# Tuning a minibinder against a YCII-related protein

The surface this binder covers is a patch of helices and loops on a YCII-related domain-containing protein from Alphaproteobacteria. It offers charged side chains, hydrophobic ones and stretches of exposed backbone.

Target sequence: MTDTSATTSATKAGLGEREPQYLCVCISNEVKPAPKIARSRDEVHAEHVAFLQDLFDRGILFGSGPKVEASGERHGGAVYIMQGVTLAEAKEIAAKEPNIREGLRDVTVHPWRRMWFGG

Starting binder, 81 residues: SEVERALEAELAGRLRGLPEEERRQVYALARQVVEGPDPQRQNLNLRLYLREVAPDASLEERSAVNRAVARLARAVRAARQ

Modelled complex:
């Protein structure tokens, strides 16, 4: 191993040897122009919140939040990070997200290895 | 204990296809989610173990175990606070 520093830094993450091989980062953006949908945006949002709660209950949700501008205002979209699932499973889960299912948002899913943590 | 009985009531049917030693380990991990430190980490540990010992089960079948344990954990922790 020629880069001991990187290996040491990864173990500093505090998750130990049971750390999943990788996380799946989902990057979601609003589709523009927004399509018309039969359901209210409030109903879709409530389902989105329930979707995230379910991921949390399944032990899949590593973290999530909206993307924001430098001003702190929302950019229109989100990042959510799944753990303990394969890439194929993550893509399947992401496709069921209410905003994506309604065509209001797109998503890309990326395998990602967490190497460094901020304190 | 009451937590162990509650876990058995919630999970016995879902774990029926596993050998006894693996069932015992699932209950041990589930108890850590309910009563141990860092329940989110323990629920991940439970998820990873289920993938190892029940690879032929669907994601939904394994997730049902995690969901049941998380709900019990919330109820027990709320009652103790």
């Amino acid at each position: 191993m020629t880069d001991t520093s990187a290996t040491t830094s990864a173990t500093k993450a505090g998750l130990g040897e049971r750390e999943p091989q990788y996380l799946c980062v989902c990057i979601s953006n609003e589709v523009k122009p927004a399509p018309k949908i039969a359901r209210s945006r409030d109903e879709v949002h409530a389902e989105h919140v329930a979707f995230l709660q379910d991921l949390f209950d399944r032990g899949i949700l590593f973290g999530s939040g909206p993307k924001v501008e430098a001003s702190g205002e929302r950019h229109g979209g989100a990042v959510y990070i799944m753990q303990g699932v394969t890439l194929a499973e993550a893509k399947e889960i992401a496709a069921k997200e209410p905003n994506i299912r309604e065509g209001l948002r797109d998503v890309t899913v990326h395998p990602w290895r967490r190497m460094w943590f901020g304190g | 204990s009451e937590v162990e009985r509650a876990l058995e009531a919630e999970l016995a049917g879902r774990l029926r296809g596993l050998p006894e030693e693996e069932r015992r380990q699932v209950y041990a991990l589930a108890r850590q989610v309910v009563e141990g430190p860092d329940p989110q980490r323990q629920n991940l540990n439970l998820r990873l173990y289920l993938r190892e010992v029940a690879p032929d089960a669907s994601l939904e079948e394994r997730s049902a175990v995690n969901r049941a344990v998380a709900r019990l954990a919330r109820a027990v922790r709320a009652a103790r606070q």

All structures and binding effects described here are computed, and none is measured in a laboratory. The binder meets the target mainly through its helices 3 and 4. Each step makes one mutation in the best design so far and is judged against that design.

## Step 1: R67A

Binder R67, on helix 4, forms a salt bridge with target D54 and lies against the like-charged target R58. Would swapping it for alanine improve predicted binding?

Result: No, it is a setback. The variant cannot be placed reliably on the target. The salt bridge is probably worth more than any relief from repulsion between the arginines.

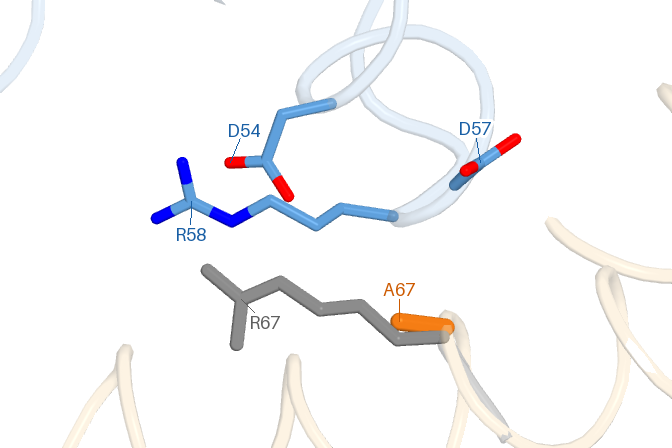
R67A laid onto the earlier pose, with the old side chain in gray, the new one in orange and target D54, D57 and R58 in blue. In every panel, a dashed line is a polar contact in that particular model; the discussion ignores those that don't recur across predictions.

## Step 2: N43Y

Binder N43, on helix 3, hydrogen-bonds to the backbone of target D57. Is a tyrosine variant expected to bind more tightly or more loosely?

Result: More loosely, in the prediction, and no clear binding arrangement emerges. A bulky ring probably cannot reproduce the short amide's bond to the backbone.

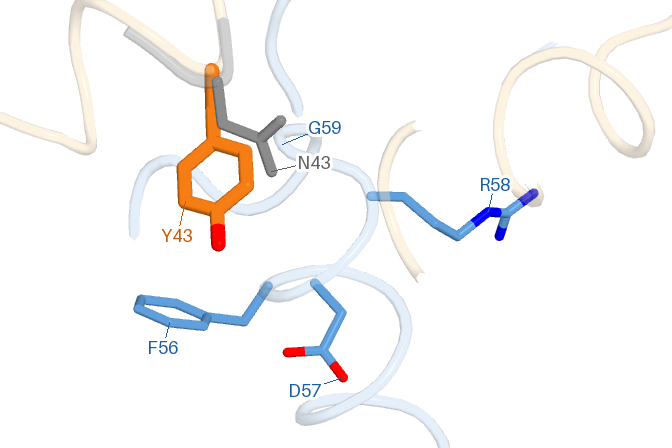
N43Y laid onto the earlier pose, beside target F56, D57, R58 and G59.

## Step 3: N43D

The same binder asparagine, bonded to the backbone of target D57, now becomes aspartate. Does this favor or disfavor binding?

Result: It strongly disfavors predicted binding, leaving the binder's position uncertain. Aspartate has nearly the same shape but cannot donate the hydrogen bond, and its charge is likely unwelcome near target D57.

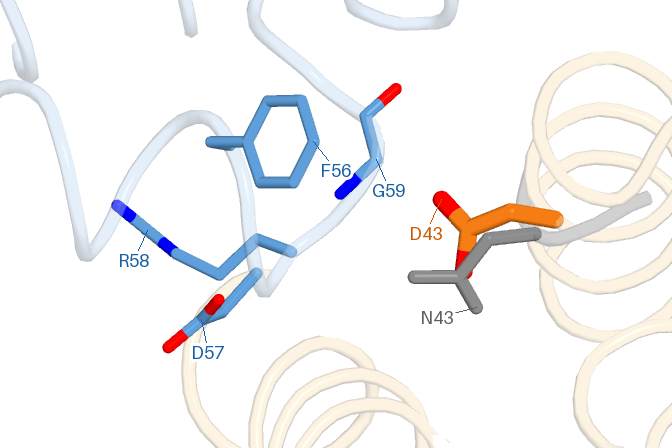
N43D laid onto the earlier pose, beside target F56, D57, R58 and G59.

## Step 4: N45K

Binder N45, on helix 3, has no lasting contact with the target. Is binding preserved with lysine there?

Result: Yes, predicted binding is essentially preserved. Lysine finds no steady partner either, which probably explains the indifference. N45 stays.

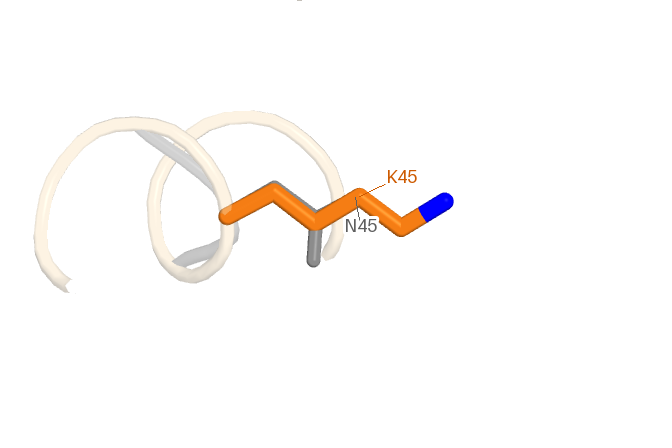
N45K, with no target residue close enough to be drawn.

## Step 5: R47F

Binder R47, on helix 3, hydrogen-bonds to the backbone of target R58 and rests against target I60 and G84. Is binding impaired by phenylalanine?

Result: Not at all; predicted binding is enhanced, and R47F is carried forward. The ring lies against target I60 and V85, and the binder shifts. Binder N43 now touches target R58, while binder L44 meets target G59 and forms a backbone-to-backbone hydrogen bond with target R58. Binder Q40 loses its bond to target L61, and binder E60 and S63 lose their respective salt bridge and packing with target R58. This hydrophobic patch seems to suit a nonpolar ring better than a charge.

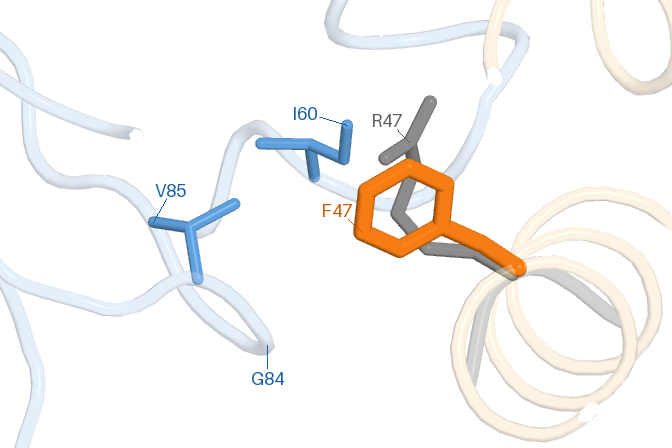
R47F with target I60, G84 and V85, the old binder laid onto the new pose.

## Step 6: R51Y

Binder R51, on helix 3, forms a salt bridge with target E89, hydrogen-bonds to the backbones of target R18 and G84, and touches target P20. Would tyrosine improve on the best design so far?

Result: No, it is a large predicted setback, with no dependable placement of the binder. Tyrosine presumably cannot replace arginine's combination of positive charge and hydrogen-bond donors.

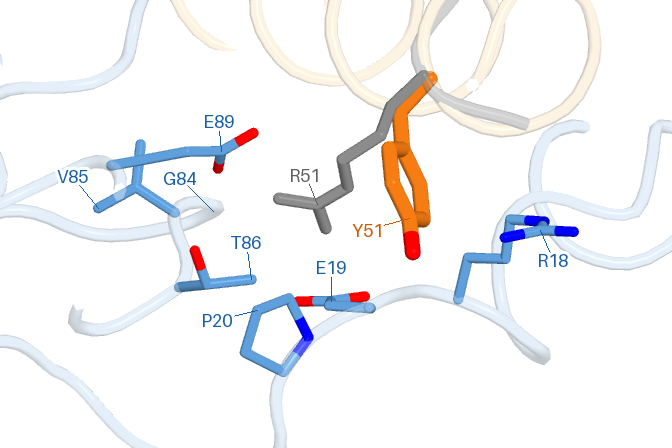
R51Y laid onto the earlier pose, among target R18, E19, P20, G84, V85, T86 and E89.

## Step 7: N66F

Binder N66, on helix 4, sits against target R58. Does phenylalanine make modelled binding tighter or looser?

Result: Much looser, and the predicted complex becomes unreliable. The space beside target R58 may need a small polar side chain.

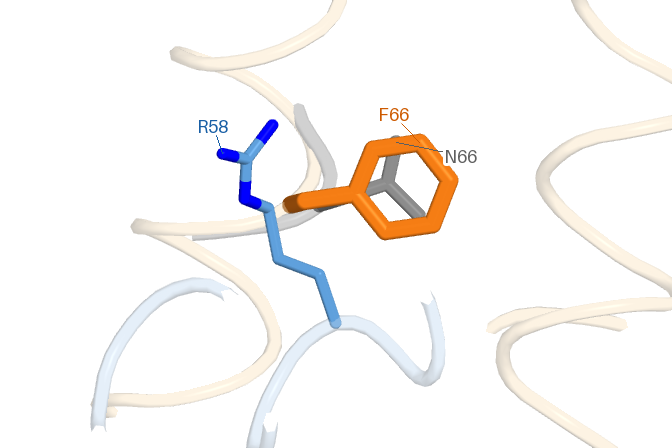
N66F laid onto the earlier pose, next to target R58.

## Step 8: Q40N

Binder Q40, on helix 3, leans on target F56. Does shortening it to asparagine favor or disfavor binding?

Result: It disfavors predicted binding. Asparagine still touches target F56, though binder Y49 loses contact with target L15. Glutamine's reach may matter, but the local contacts do not explain the decline.

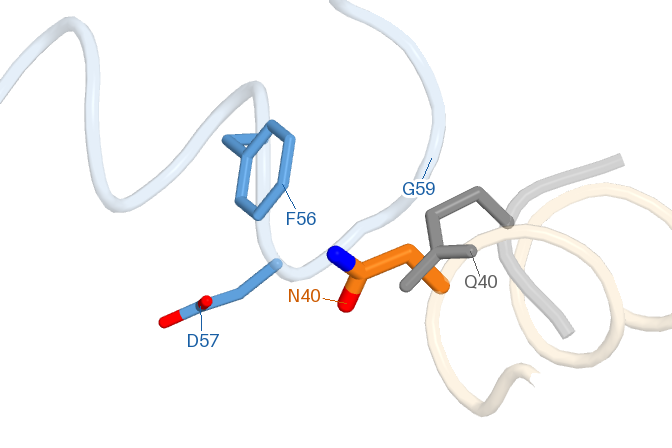
Q40N beside target F56, D57 and G59.

## Step 9: L44N

Binder L44, on helix 3, touches target G59, Q83 and G84, and its backbone hydrogen-bonds to that of target R58. Is binding preserved with asparagine?

Result: It is predicted to be preserved and improved, so L44N is carried forward. Asparagine stays against target G59 and Q83 and hydrogen-bonds to the backbone of target L61, while the bond to target R58 goes. As the binder shifts, its F47 gains target G59 and G84, and its R41 forms a salt bridge with target E17. Binder N43 slips off target R58, and binder L48 off target E19 and G84. The amide probably helps by satisfying exposed backbone, which a leucine side chain cannot do.

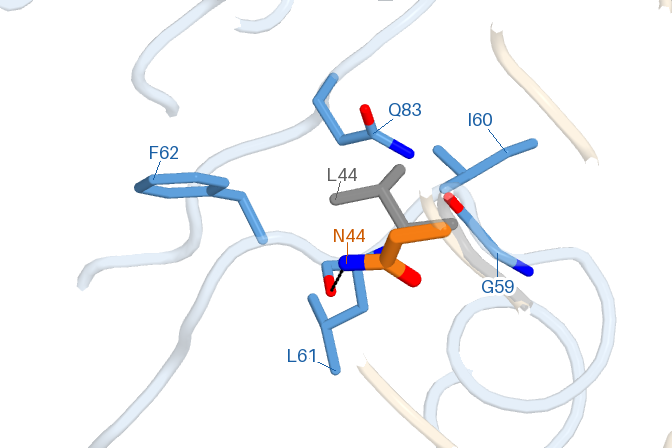
L44N with target G59, I60, L61, F62 and Q83, the old binder laid onto the new pose.

## Step 10: R62V

Binder R62, on helix 4, by now only grazes target E89. Is binding impaired by valine?

Result: No, computed binding is enhanced, and R62V is carried forward. Valine has no steady target partner. Binder R41 and E52 lose their salt bridges to target E17 and R18, respectively, and binder L29 leaves target L15. These losses do not explain the gain.

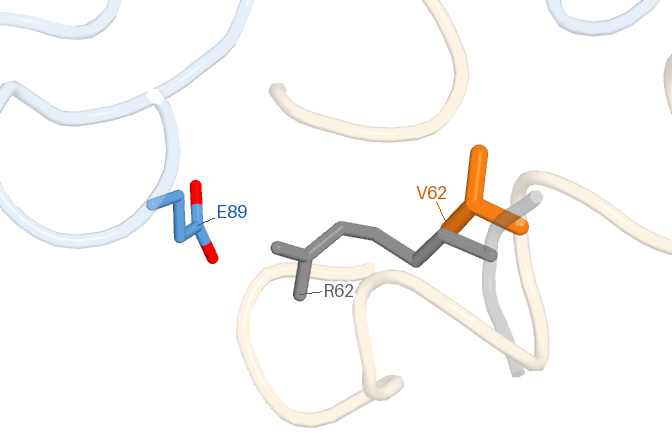
R62V near target E89.

## Step 11: L48V

Binder L48, on helix 3, lies against target P20 and Q83. Would swapping it for valine be an improvement?

Result: No, it is a predicted setback. Valine keeps target Q83 but loses P20, and binder N44 trades packing against target G59 for a hydrogen bond to that residue's backbone. Leucine's extra length is probably needed to span both target loops.

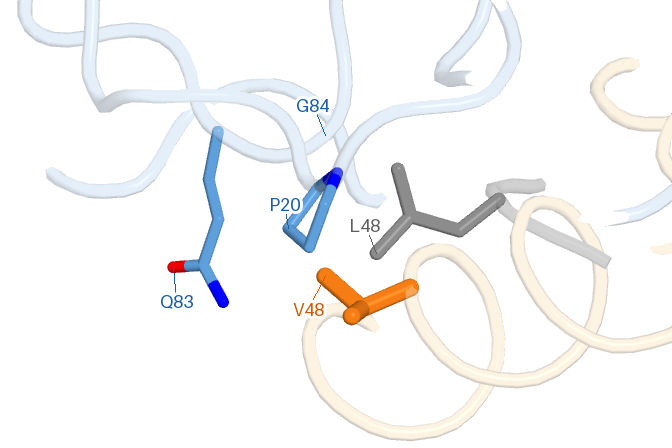
L48V with target P20, Q83 and G84.

## Step 12: S63E

Binder S63, on helix 4, now touches and hydrogen-bonds to target R58. Would a glutamate variant bind more tightly or more loosely?

Result: Far more loosely, by prediction, and no trustworthy arrangement emerges. Although glutamate could in principle pair with arginine, it may be too large for the place serine occupies.

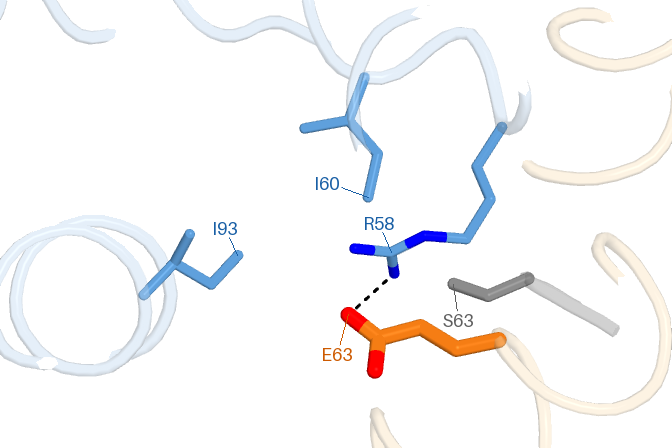
S63E with target R58, I60 and I93.

## Step 13: E52L

Binder E52, on helix 3, has no persistent target contact at this stage. Does leucine favor or disfavor binding?

Result: It does neither in the prediction, so E52 stays. Leucine touches target R18. Binder R51 also gains packing and a backbone hydrogen bond there, but this brings like charges together, possibly cancelling the benefit.

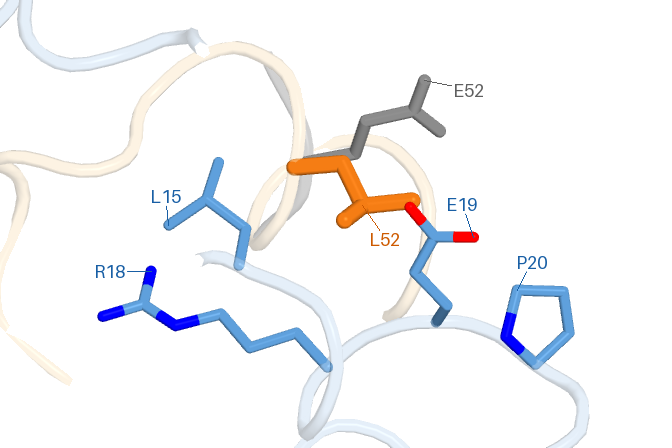
E52L with target L15, R18, E19 and P20, the old binder laid onto the new pose.

## Step 14: R51A

Binder R51 holds a salt bridge with target E89 and a hydrogen bond to the backbone of target G84. Is binding preserved with alanine?

Result: No, predicted binding is greatly reduced. Alanine loses both interactions and touches only target R18. Since large tyrosine and small alanine both fare badly, arginine's charge and hydrogen bonding are probably what count.

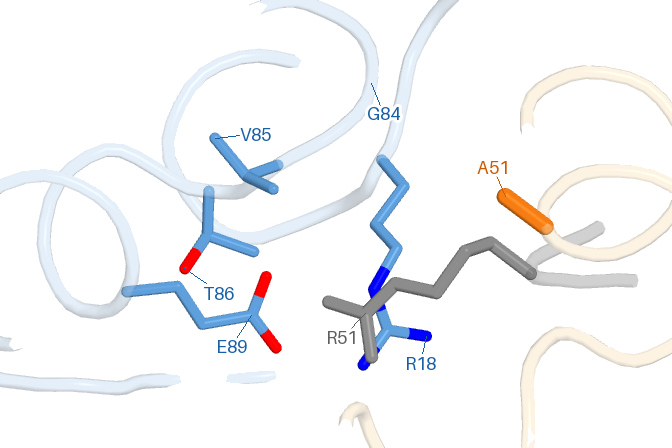
R51A among target R18, G84, V85, T86 and E89.

## Step 15: R67E

Binder R67 still pairs with target D54 while lying against target R58. Is binding impaired by reversing its charge with glutamate?

Result: Yes, modelled binding is severely impaired. Glutamate touches target D57 and R58 but puts a negative charge near target D54, likely turning attraction into repulsion.

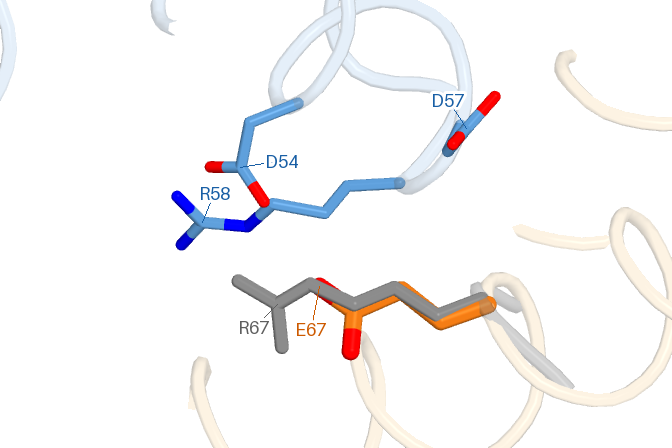
R67E beside target D54, D57 and R58.

## Step 16: R67H

The same binder arginine, bridged to target D54 and next to target R58, becomes histidine. Would this improve on the best design so far?

Result: No, it is a large predicted setback. Histidine hydrogen-bonds to target D54 and touches target D54, D57 and R58, yet it is mostly uncharged. Together, the alanine, glutamate and histidine variants suggest that this position needs its salt bridge.

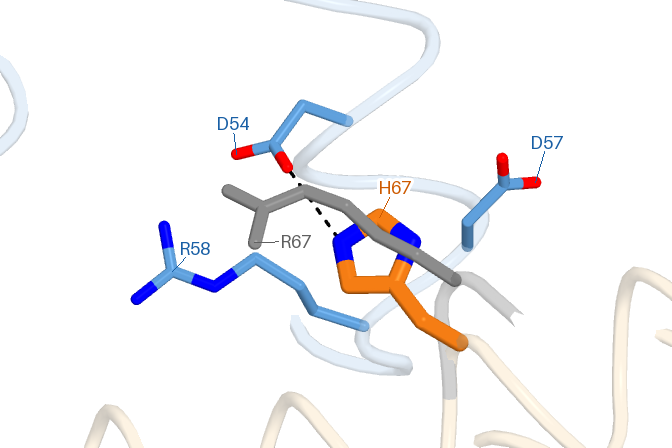
R67H beside target D54, D57 and R58.

## Step 17: F47I

Binder F47 covers target G59, I60, G84 and V85. Does isoleucine make binding tighter or looser?

Result: Looser, as computed. Isoleucine reaches only target G59, and although binder L59 picks up target I60 and V85, this does not make up the difference. The ring's breadth appears to matter as well as its hydrophobicity.

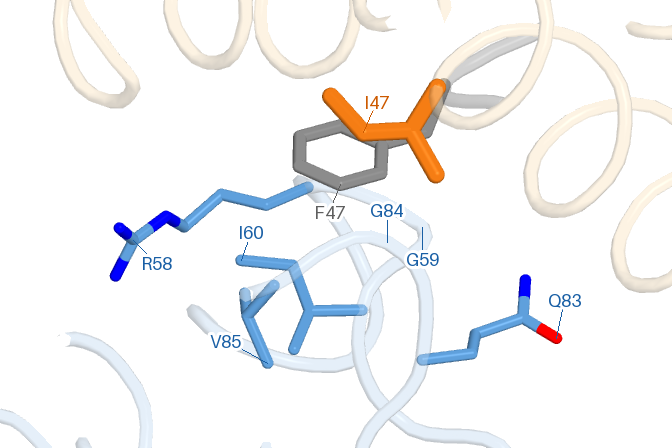
F47I with target R58, G59, I60, Q83, G84 and V85.

## Step 18: A70M

Binder A70, on helix 4, rests against target D57. Does methionine favor or disfavor binding?

Result: Neither; predicted binding is about the same, and A70 stays. Methionine also touches target D57, while binder R51 comes near the like-charged target R18. The longer side chain seems to find nothing more to hold.

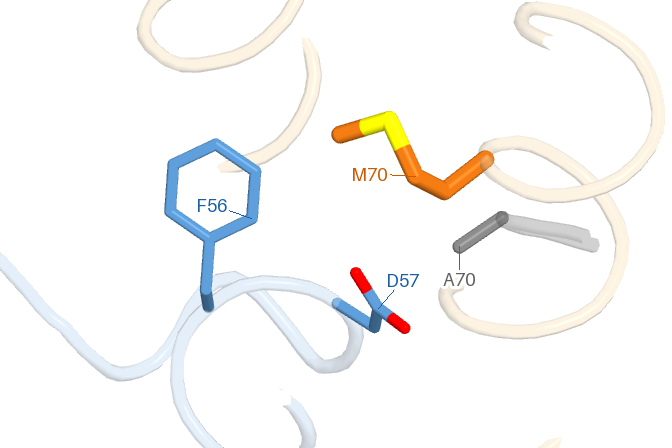
A70M beside target F56 and D57.

## The design with L44N/R47F/R62V

The best design overall carries L44N/R47F/R62V. It is predicted to bind far better than the starting design, and its interface is modelled with confidence.

Final sequence: SEVERALEAELAGRLRGLPEEERRQVYALARQVVEGPDPQRQNNNLFLYLREVAPDASLEEVSAVNRAVARLARAVRAARQ

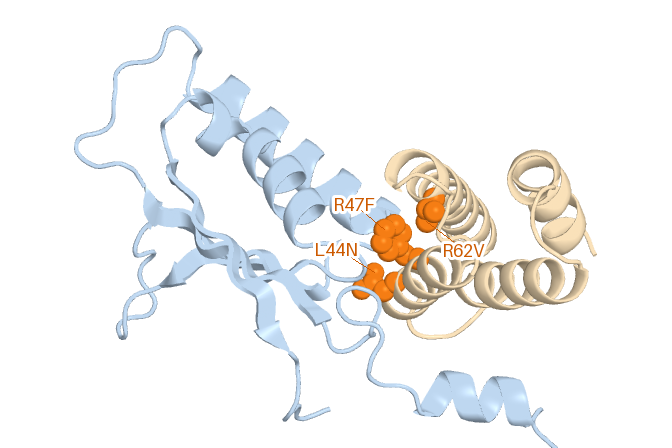
The whole final complex, with the target in pale blue, the binder in pale orange and the L44N/R47F/R62V side chains as orange spheres.

## What does this target want from a binder?

On binder helix 3, the predictions favor a broad aromatic ring at position 47, over target G59, I60, G84 and V85. Around it they favor side chains that hydrogen-bond to target backbone: binder Q40 to target F56, binder N43 to target D57, and binder N44 to target L61. Leucine at binder position 48 spans target P20 and Q83, and arginine at 51 ties down target E89 and G84.

On binder helix 4, they favor the small polar S63 and N66 beside target R58, and arginine at 67 to pair with target D54. Binder R74 pairs with target D57, though its importance is untested. Valine is preferred to arginine at binder position 62 for reasons the contacts leave open, and the mutations tried at 45, 52 and 70 make little difference.

The predictions argue against removing the binder's positive charge at 51 or 67, placing acids at 43 or 63, putting aromatic rings at 43 or 66, and shrinking the side chains at 40, 47 or 48.